# Editing a minibinder against a streptococcal ASCH domain protein

The target is an ASCH domain-containing protein from Streptococcus.

Target sequence: MINQSNNIPLMSFWPQVYNKILDGEKLLEYRRVFPKNCKCAFMYISTPVKAISGIIYFDNILHLDNLIGQFDEQTETRINNYLDKYHYAGTIKAIQKINPITLEELRNGVPNFTVPQSYLYIDNYPALKDFIFKNLILDGDIITNNLEDILPDKLCK

Starting binder sequence: MSEKFEKELMKIYGKVYKFLEKNVSLDGKGAYLMDQFDEILTAHFKKIAKENGGEGLSDEELVKLLNQAYEPALKEFEEVVKKQKEKEAKEQ

Predicted starting complex, target first:
Amino acid sequence: MINQSNNIPLMSFWPQVYNKILDGEKLLEYRRVFPKNCKCAFMYISTPVKAISGIIYFDNILHLDNLIGQFDEQTETRINNYLDKYHYAGTIKAIQKINPITLEELRNGVPNFTVPQSYLYIDNYPALKDFIFKNLILDGDIITNNLEDILPDKLCK
Amino acid sequence: MSEKFEKELMKIYGKVYKFLEKNVSLDGKGAYLMDQFDEILTAHFKKIAKENGGEGLSDEELVKLLNQAYEPALKEFEEVVKKQKEKEAKEQ
């Protein structure tokens, strides 16, 4: 569960990506650079939503280069295609909706707030961290994914 | 804002999303770039709306002006994307 003692990132996502994670359709998040040892992150959802709208929980962070040679030829081709853009894949254990904390609220309540380009660590921005936790309201139950047997079938697709 | 205006705005966002999907590696930066487009579009729209009657404009007039703001906003945004691609190429 999320708590204030962790070095938690705020990560940017597209609304379409966010919805696929909510629906259980997307089980892996691909990035060129991934927050180290990331167990969870706040999710900033871009235009038109423009709000922190959820918490994503990762089970494992895979380095795609290290997967070369571990699967059949079709899978290796898919991995190589993804390596053009991405080096990491986080398996998505769960997602928790929250009552949205809007960009307008963030800009009014957090001095010099900027939307993360990919991610930032909220511990580096104490005012932001305090504002997020002060306004944090969970929305419904956590949605948990079954991550058994997702490799290689779901990998790099 | 009216339902008609919001619907047109969503069409514009859809076009820009497809542009970004084709032109930018989407390591989270696509989400950031979409917010930058929205700021650019809003600035162009506000300027054009003020020049054409401001708060006295009908929903249909606002939709028309939104579509007029789109072209110069997109041109400005394309330069932002070009600079971002050049920056990423240098860092590779």

All structures and binding outcomes here are computer predictions rather than measurements.

## K29→V + Y32→W

Both edits lie in the binder's second helix. K29 shares a backbone hydrogen bond with target Q117, and Y32 rests against target V115 and Q117.

The pair is predicted to boost binding greatly, and this candidate becomes the working design. V29 keeps the backbone bond, while W32 also reaches target P116. Elsewhere, binder D27 and A31 engage target W14, and binder E91 pairs with target R32. The larger indole plausibly covers more nonpolar surface, though neither edit is tested alone.

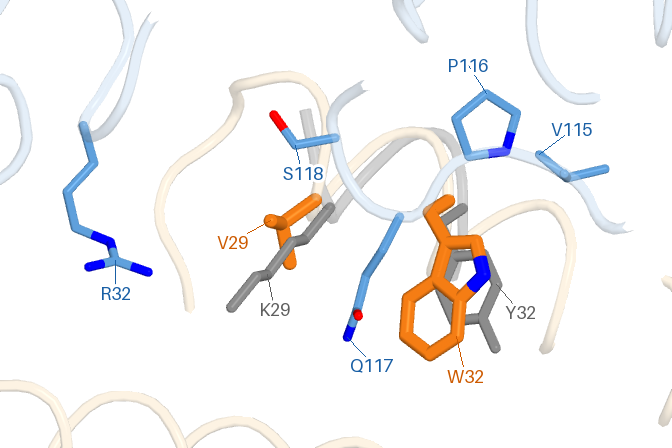
Y32→W and K29→V beside target V115, P116 and Q117, with old side chains gray, new ones orange and target residues blue. Throughout, dashed lines are the polar contacts of just the one model drawn; a bond that most other predictions lack is treated as absent in the text.

## D27→N + D35→N

Two acids in helix 2 become amides. D27 touches target R31 and bonds to target W14 and R32. D35 hydrogen-bonds to target Y44 and T47.

Predicted binding diminishes, so both aspartates stay. N27 trades its bonds for one to the backbone of target Y30, and N35 holds target T47 but loses Y44. Either the missing charge or the replacement of an acceptor oxygen with a donor could be responsible.

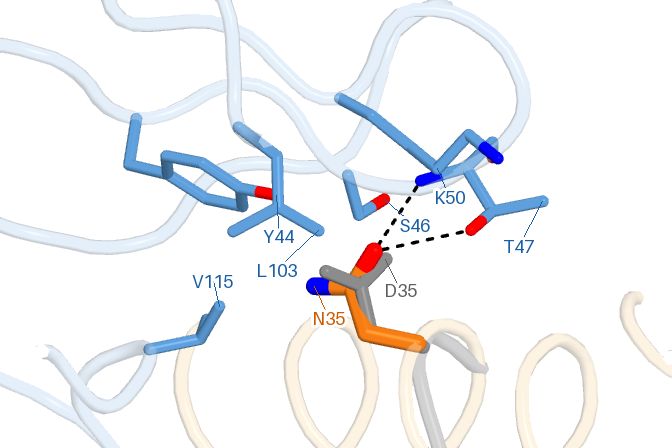
D35→N among target Y44, S46, T47 and K50.

## D27→E + W32→Y + E39→D

Along helix 2, D27 contacts target W14, R31 and R32, W32 covers target V115 through Q117, and E39 forms a salt bridge with target R107.

This candidate is expected to diminish binding and is set aside. Y32 and D39 keep the same partners, but E27 loses the aspartate's contacts and sits near the negatively charged target E29. That makes position 27 the likeliest source of the cost.

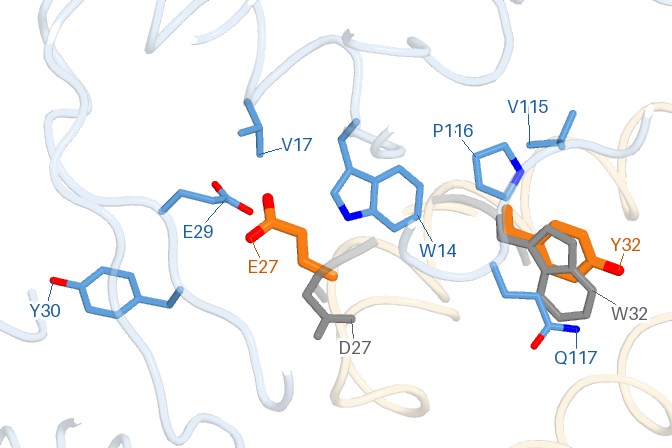
D27→E and W32→Y with target W14, E29 and V115 through Q117.

## D27→E

Here the only change is an extra methylene on the acid that contacts target W14, R31 and R32.

The model predicts diminished binding, and the working design keeps D27. The glutamate finds a salt bridge with target K26, but gives up the earlier contacts and again approaches target E29. With these neighbors, the longer side chain apparently places its charge less well.

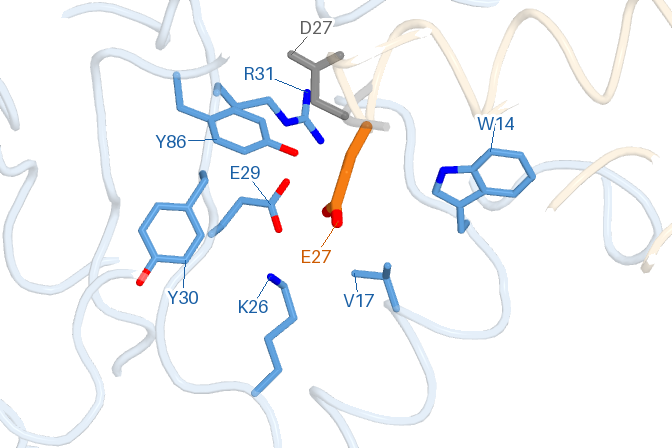
D27→E near target W14, K26, E29 and R31.

## S25→W + G28→L + M34→Q

Loop residue S25 hydrogen-bonds to the backbone of target K85. In helix 2, G28 grazes target S12, R31, Q117 and S118, while M34 lies against target W14 and T47.

Predicted binding diminishes sharply, and the edits are dropped. The model finds no reliable placement for the binder, so new contacts cannot be read. Leucine may crowd the space around G28, but the bulky tryptophan or the loss of nonpolar methionine could also matter.

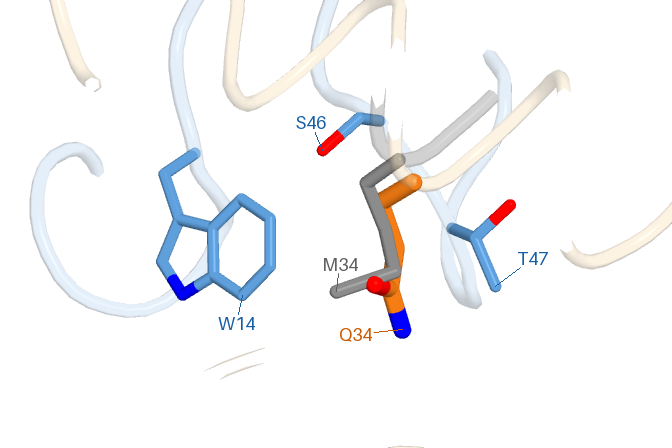
M34→Q with target W14, S46 and T47.

## S25→E

The loop serine that bonds to the backbone of target K85 becomes a longer, charged residue.

Predicted binding is essentially unchanged, and S25 stays. E25 bonds to the backbone of target R32 and leans on target Y86, while binder D27 and A31 lose their contacts with target W14. The gains and losses seem to cancel.

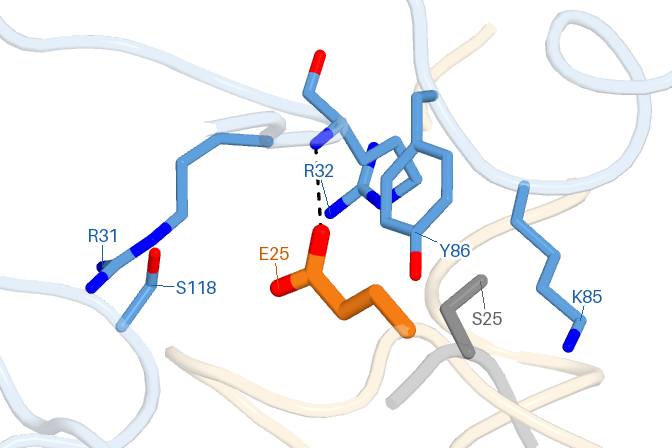
S25→E near target R32, K85 and Y86.

## L26→V + D38→K + K87→Y

In the loop, L26 rests on target W14 and bonds to it through its own backbone. D38 in helix 2 touches target T47 and pairs with target K50, and K87 in helix 3 hydrogen-bonds to target Q117.

Together the edits are predicted to diminish binding severely, and none is kept. No dependable bound arrangement emerges. Placing a lysine opposite target K50 is a plausible cause, since attraction would become repulsion, but its share cannot be separated.

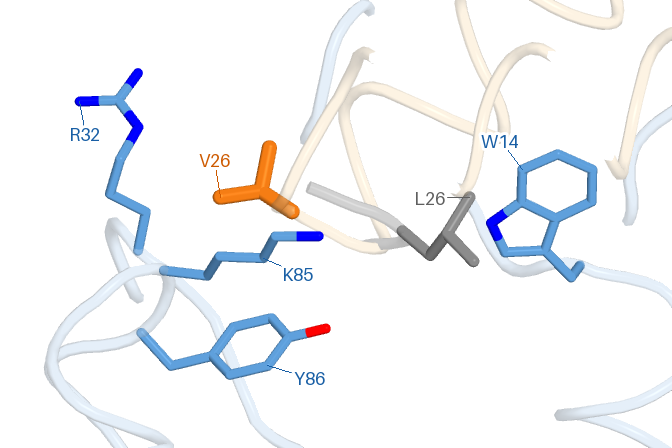
L26→V near target W14, with the variant laid onto the earlier design's pose.

## Y17→F + E21→R + W32→Q

In helix 1, Y17 touches target W14, and the backbone of E21 bonds to target K85. W32 in helix 2 covers target V115 through Q117.

The prediction is for greatly diminished binding, and the working design stands. F17 touches target W14 and Q16, R21 has no lasting partner, and binder L26 leaves target W14. Q32 retains the tryptophan's neighbors but offers far less nonpolar surface, which may contribute alongside the charge reversal at 21.

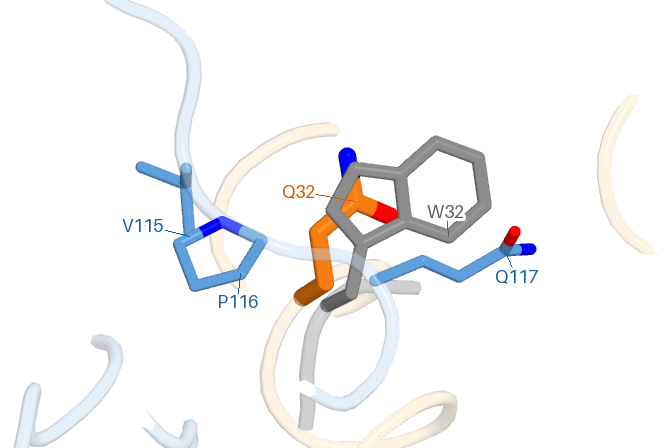
W32→Q against target V115, P116 and Q117.

## V29→G + A31→S + W32→L

These edits cluster early in helix 2. V29 shares a backbone bond with target Q117, A31 nestles against target S12, F13 and W14, and W32 spans target V115 through Q117.

Modelled binding diminishes, so the candidate goes no further. S31 adds hydrogen bonds to target F13 and S46, and binder Y17 and E21 gain contacts. However, G29 loses the backbone bond, L32 misses target P116, and binder D27 and M34 release target W14. A more flexible helix and thinner packing probably outweigh the additions.

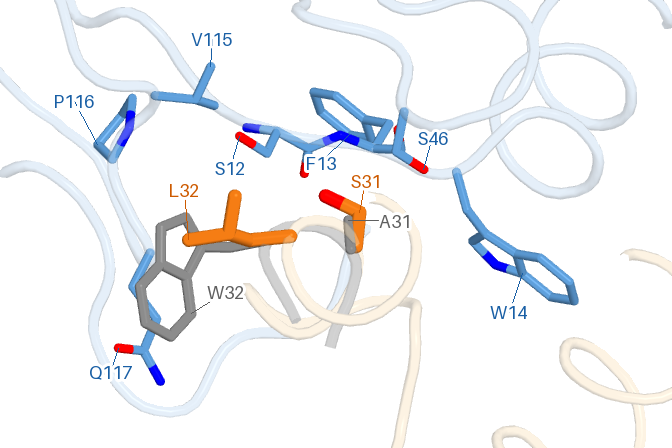
A31→S and W32→L with target S12 through W14, S46 and V115 through Q117.

## L26→D + D27→E + A49→V

L26 in the loop and D27 at the start of helix 2 both bond to target W14, and D27 also contacts target R31 and R32. A49, farther along that helix, has no persistent target contact.

The combination is predicted to boost binding and becomes the working design. D26 hydrogen-bonds to target S118. E27 lies along target F13, W14 and V17, bonds to the W14 backbone and forms a salt bridge with target R31, although target E29 remains close. V49 stays off the interface, and binder M34 loses target W14.

Because D27→E alone diminishes predicted binding, its effect depends on the accompanying edits. Replacing L26 may let the glutamate settle beside target W14, though an indirect role for V49 remains possible.

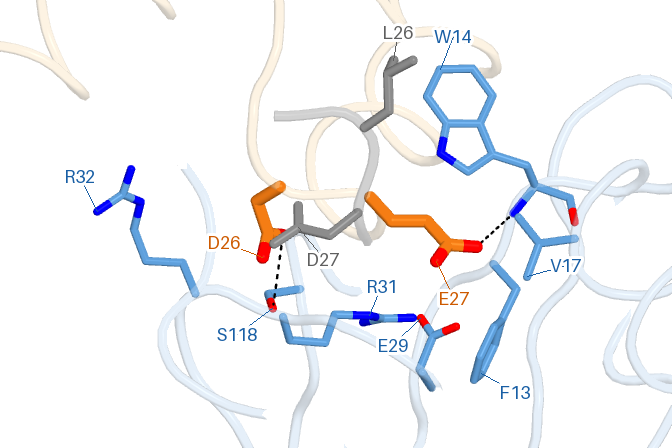
D27→E and L26→D with target F13, W14, V17, R31 and S118.

## Y13→L + A31→K

Y13 in helix 1 lies across target T47 and P48, and A31 in helix 2 sits against target S12 and F13.

A large loss of binding is predicted, and both edits are discarded. The binder shifts, with L13 keeping only target P48. K31 bonds to target S12 and touches target W14, but brings its positive charge near target R31. Binder D26 and E27 lose hydrogen bonds, suggesting that the long lysine may displace this end of the helix.

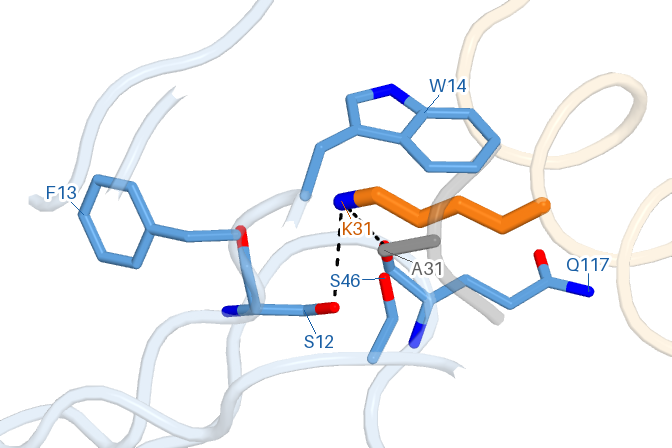
A31→K beside target S12, F13 and W14.

## E27→D + G30→A

In helix 2, E27 contacts target F13, W14, V17 and R31, while G30 only brushes target W14.

These small edits are predicted to diminish binding greatly and are not retained. D27 loses the glutamate's packing, hydrogen bond and salt bridge, yet stays near target E29. A30 makes no lasting contact. Aspartate may be too short with D26 beside it, or the added methyl at 30 may disturb a close fit.

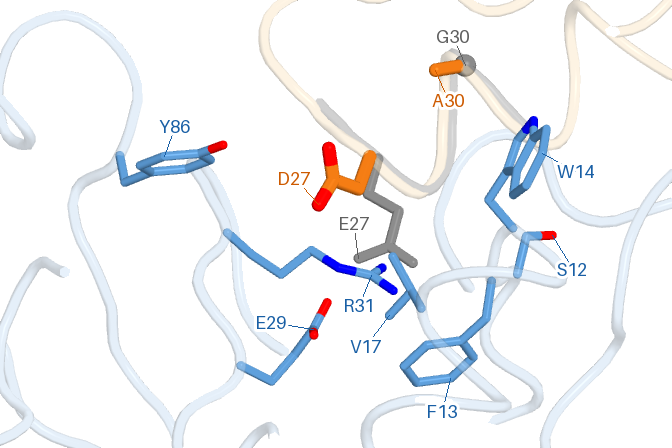
E27→D and G30→A near target F13, W14, E29 and R31.

## Y17→F + D26→E + E27→G

Y17 in helix 1 touches target W14 and Q16, and loop residue D26 bonds to target S118. E27 lies along target F13, W14 and V17 and pairs with target R31.

Binding is expected to diminish, leaving the working design unchanged. F17 keeps the same neighbors. E26 retains target S118, takes over the salt bridge to target R31 and bonds to target R32, while G27 has only a backbone bond to target W14. The neighboring acid seems to replace the charge of E27 but not its packing.

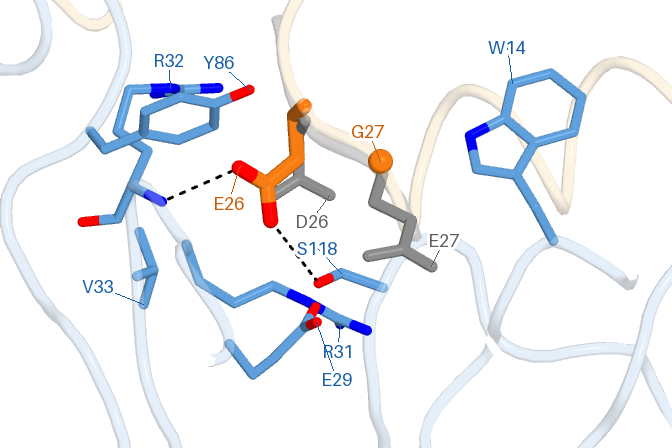
E27→G and D26→E with target W14, R31, R32 and S118.

## S25→P

In the current working design, this loop serine rests against target K85 without its earlier hydrogen bond.

Proline is predicted to boost binding, and the edit joins the working design. P25 still touches target K85. Binder Y17 exchanges target Q16 for P15 and gains hydrogen bonds to target S46 and the T47 backbone, while binder D26 loses target S118 and A31 loses target F13. Proline's ring may stiffen the loop and position helix 1 better, which would also fit the lack of benefit from flexible glutamate here.

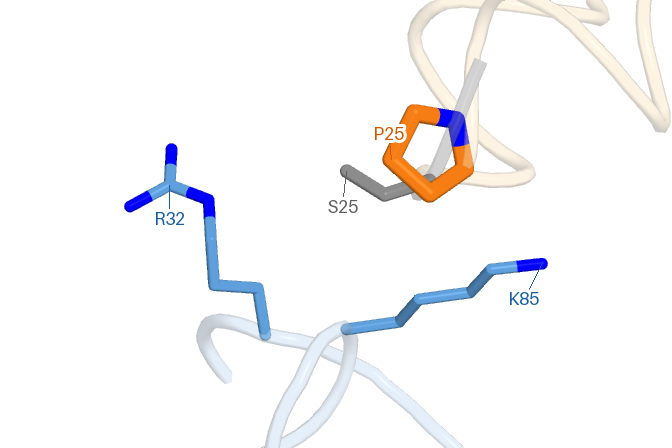
S25→P beside target R32 and K85.

## Y13→F + E27→Q + A31→L

Y13 in helix 1 covers target T47 and P48. In helix 2, E27 contacts target F13, W14, V17 and R31, and A31 touches target S12.

The model expects greatly diminished binding, so nothing carries forward. F13 keeps the tyrosine's partners, but the binder moves. Q27 bonds only to the backbone of target S12, L31 meets target W14 and Q117, and binder Y17 loses its hydrogen bonds. The lost salt bridge and added bulk at 31 are both plausible causes, and lysine at 31 also accompanies a shift.

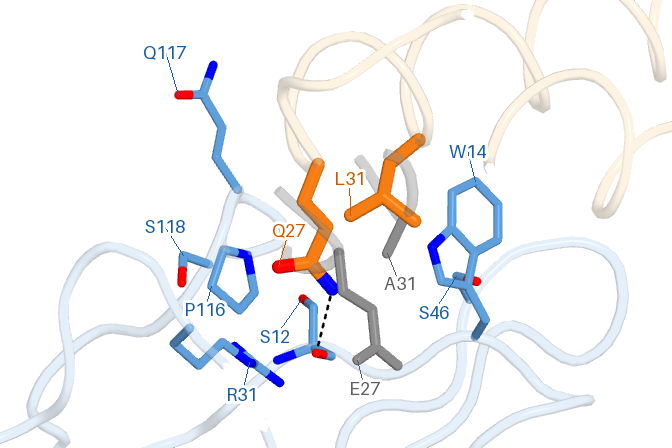
E27→Q and A31→L near target S12, W14, R31 and Q117.

## Y13→M + L20→K + E21→R

All these edits fall in helix 1, where Y13 covers target T47 and P48, and L20 and E21 lie against target W14.

Predicted binding diminishes steeply, and the candidate is dropped. M13 only skims target T47, and neither K20 nor R21 holds a contact. Binder M10 loses target P48, and Y17 loses target P15 and S46. Despite new contacts from the loop, helix 1 appears to loosen without its aromatic and leucine packing.

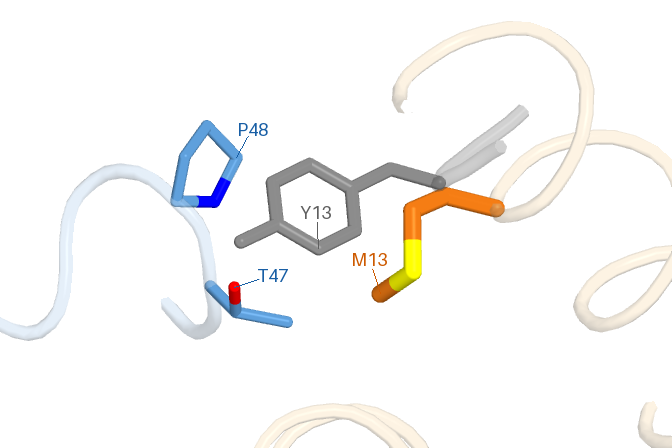
Y13→M beside target T47 and P48.

## The final design and what the target favors

The best design carries S25→P + L26→D + D27→E + K29→V + Y32→W + A49→V. It has a confidently modelled interface and is predicted to bind far better than the starting binder.

Final binder sequence: MSEKFEKELMKIYGKVYKFLEKNVPDEGVGAWLMDQFDEILTAHFKKIVKENGGEGLSDEELVKLLNQAYEPALKEFEEVVKKQKEKEAKEQ

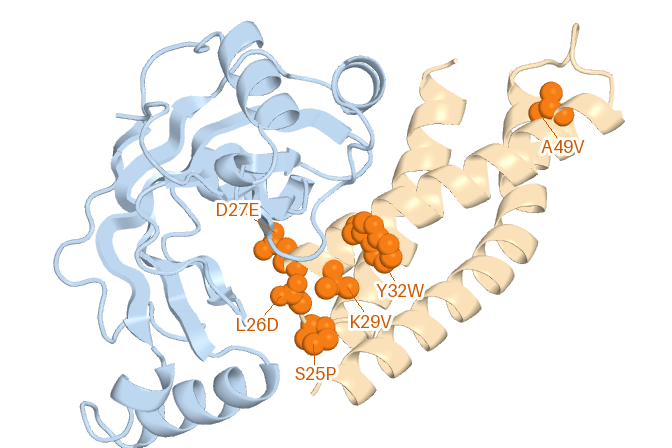
The final complex, with the target pale blue, the binder pale orange and side chains that differ from the start as orange spheres.

The predictions favor aromatic and nonpolar cover from helix 1. Binder M10 and Y13 lie over target P48, and Y17, L20 and E21 gather around target W14, with Y17 also bonding to target S46 and T47. In the loop, they favor proline at 25. Glutamate at 27, reaching target W14 and R31, is favored in the company of D26 and V49.

Along helix 2, the favored pattern is small residues at 28, 30 and 31, valine at 29 with its backbone bonded to target Q117, tryptophan at 32 against target V115 and Q117, and methionine at 34 against target T47. Acids complete the interface: D35 bonds to target Y44 and T47, D38 pairs with target K50, and E39 with target R107.

The predictions disfavor bulk at binder positions 28 and 31, smaller side chains at 32, nonaromatic residues at 13, and positive charges at 20, 21, 31 or 38. They also disfavor an acid that approaches target E29 without compensating contacts. Most of these preferences come from combined edits, so they are less certain than the single-edit evidence for P25.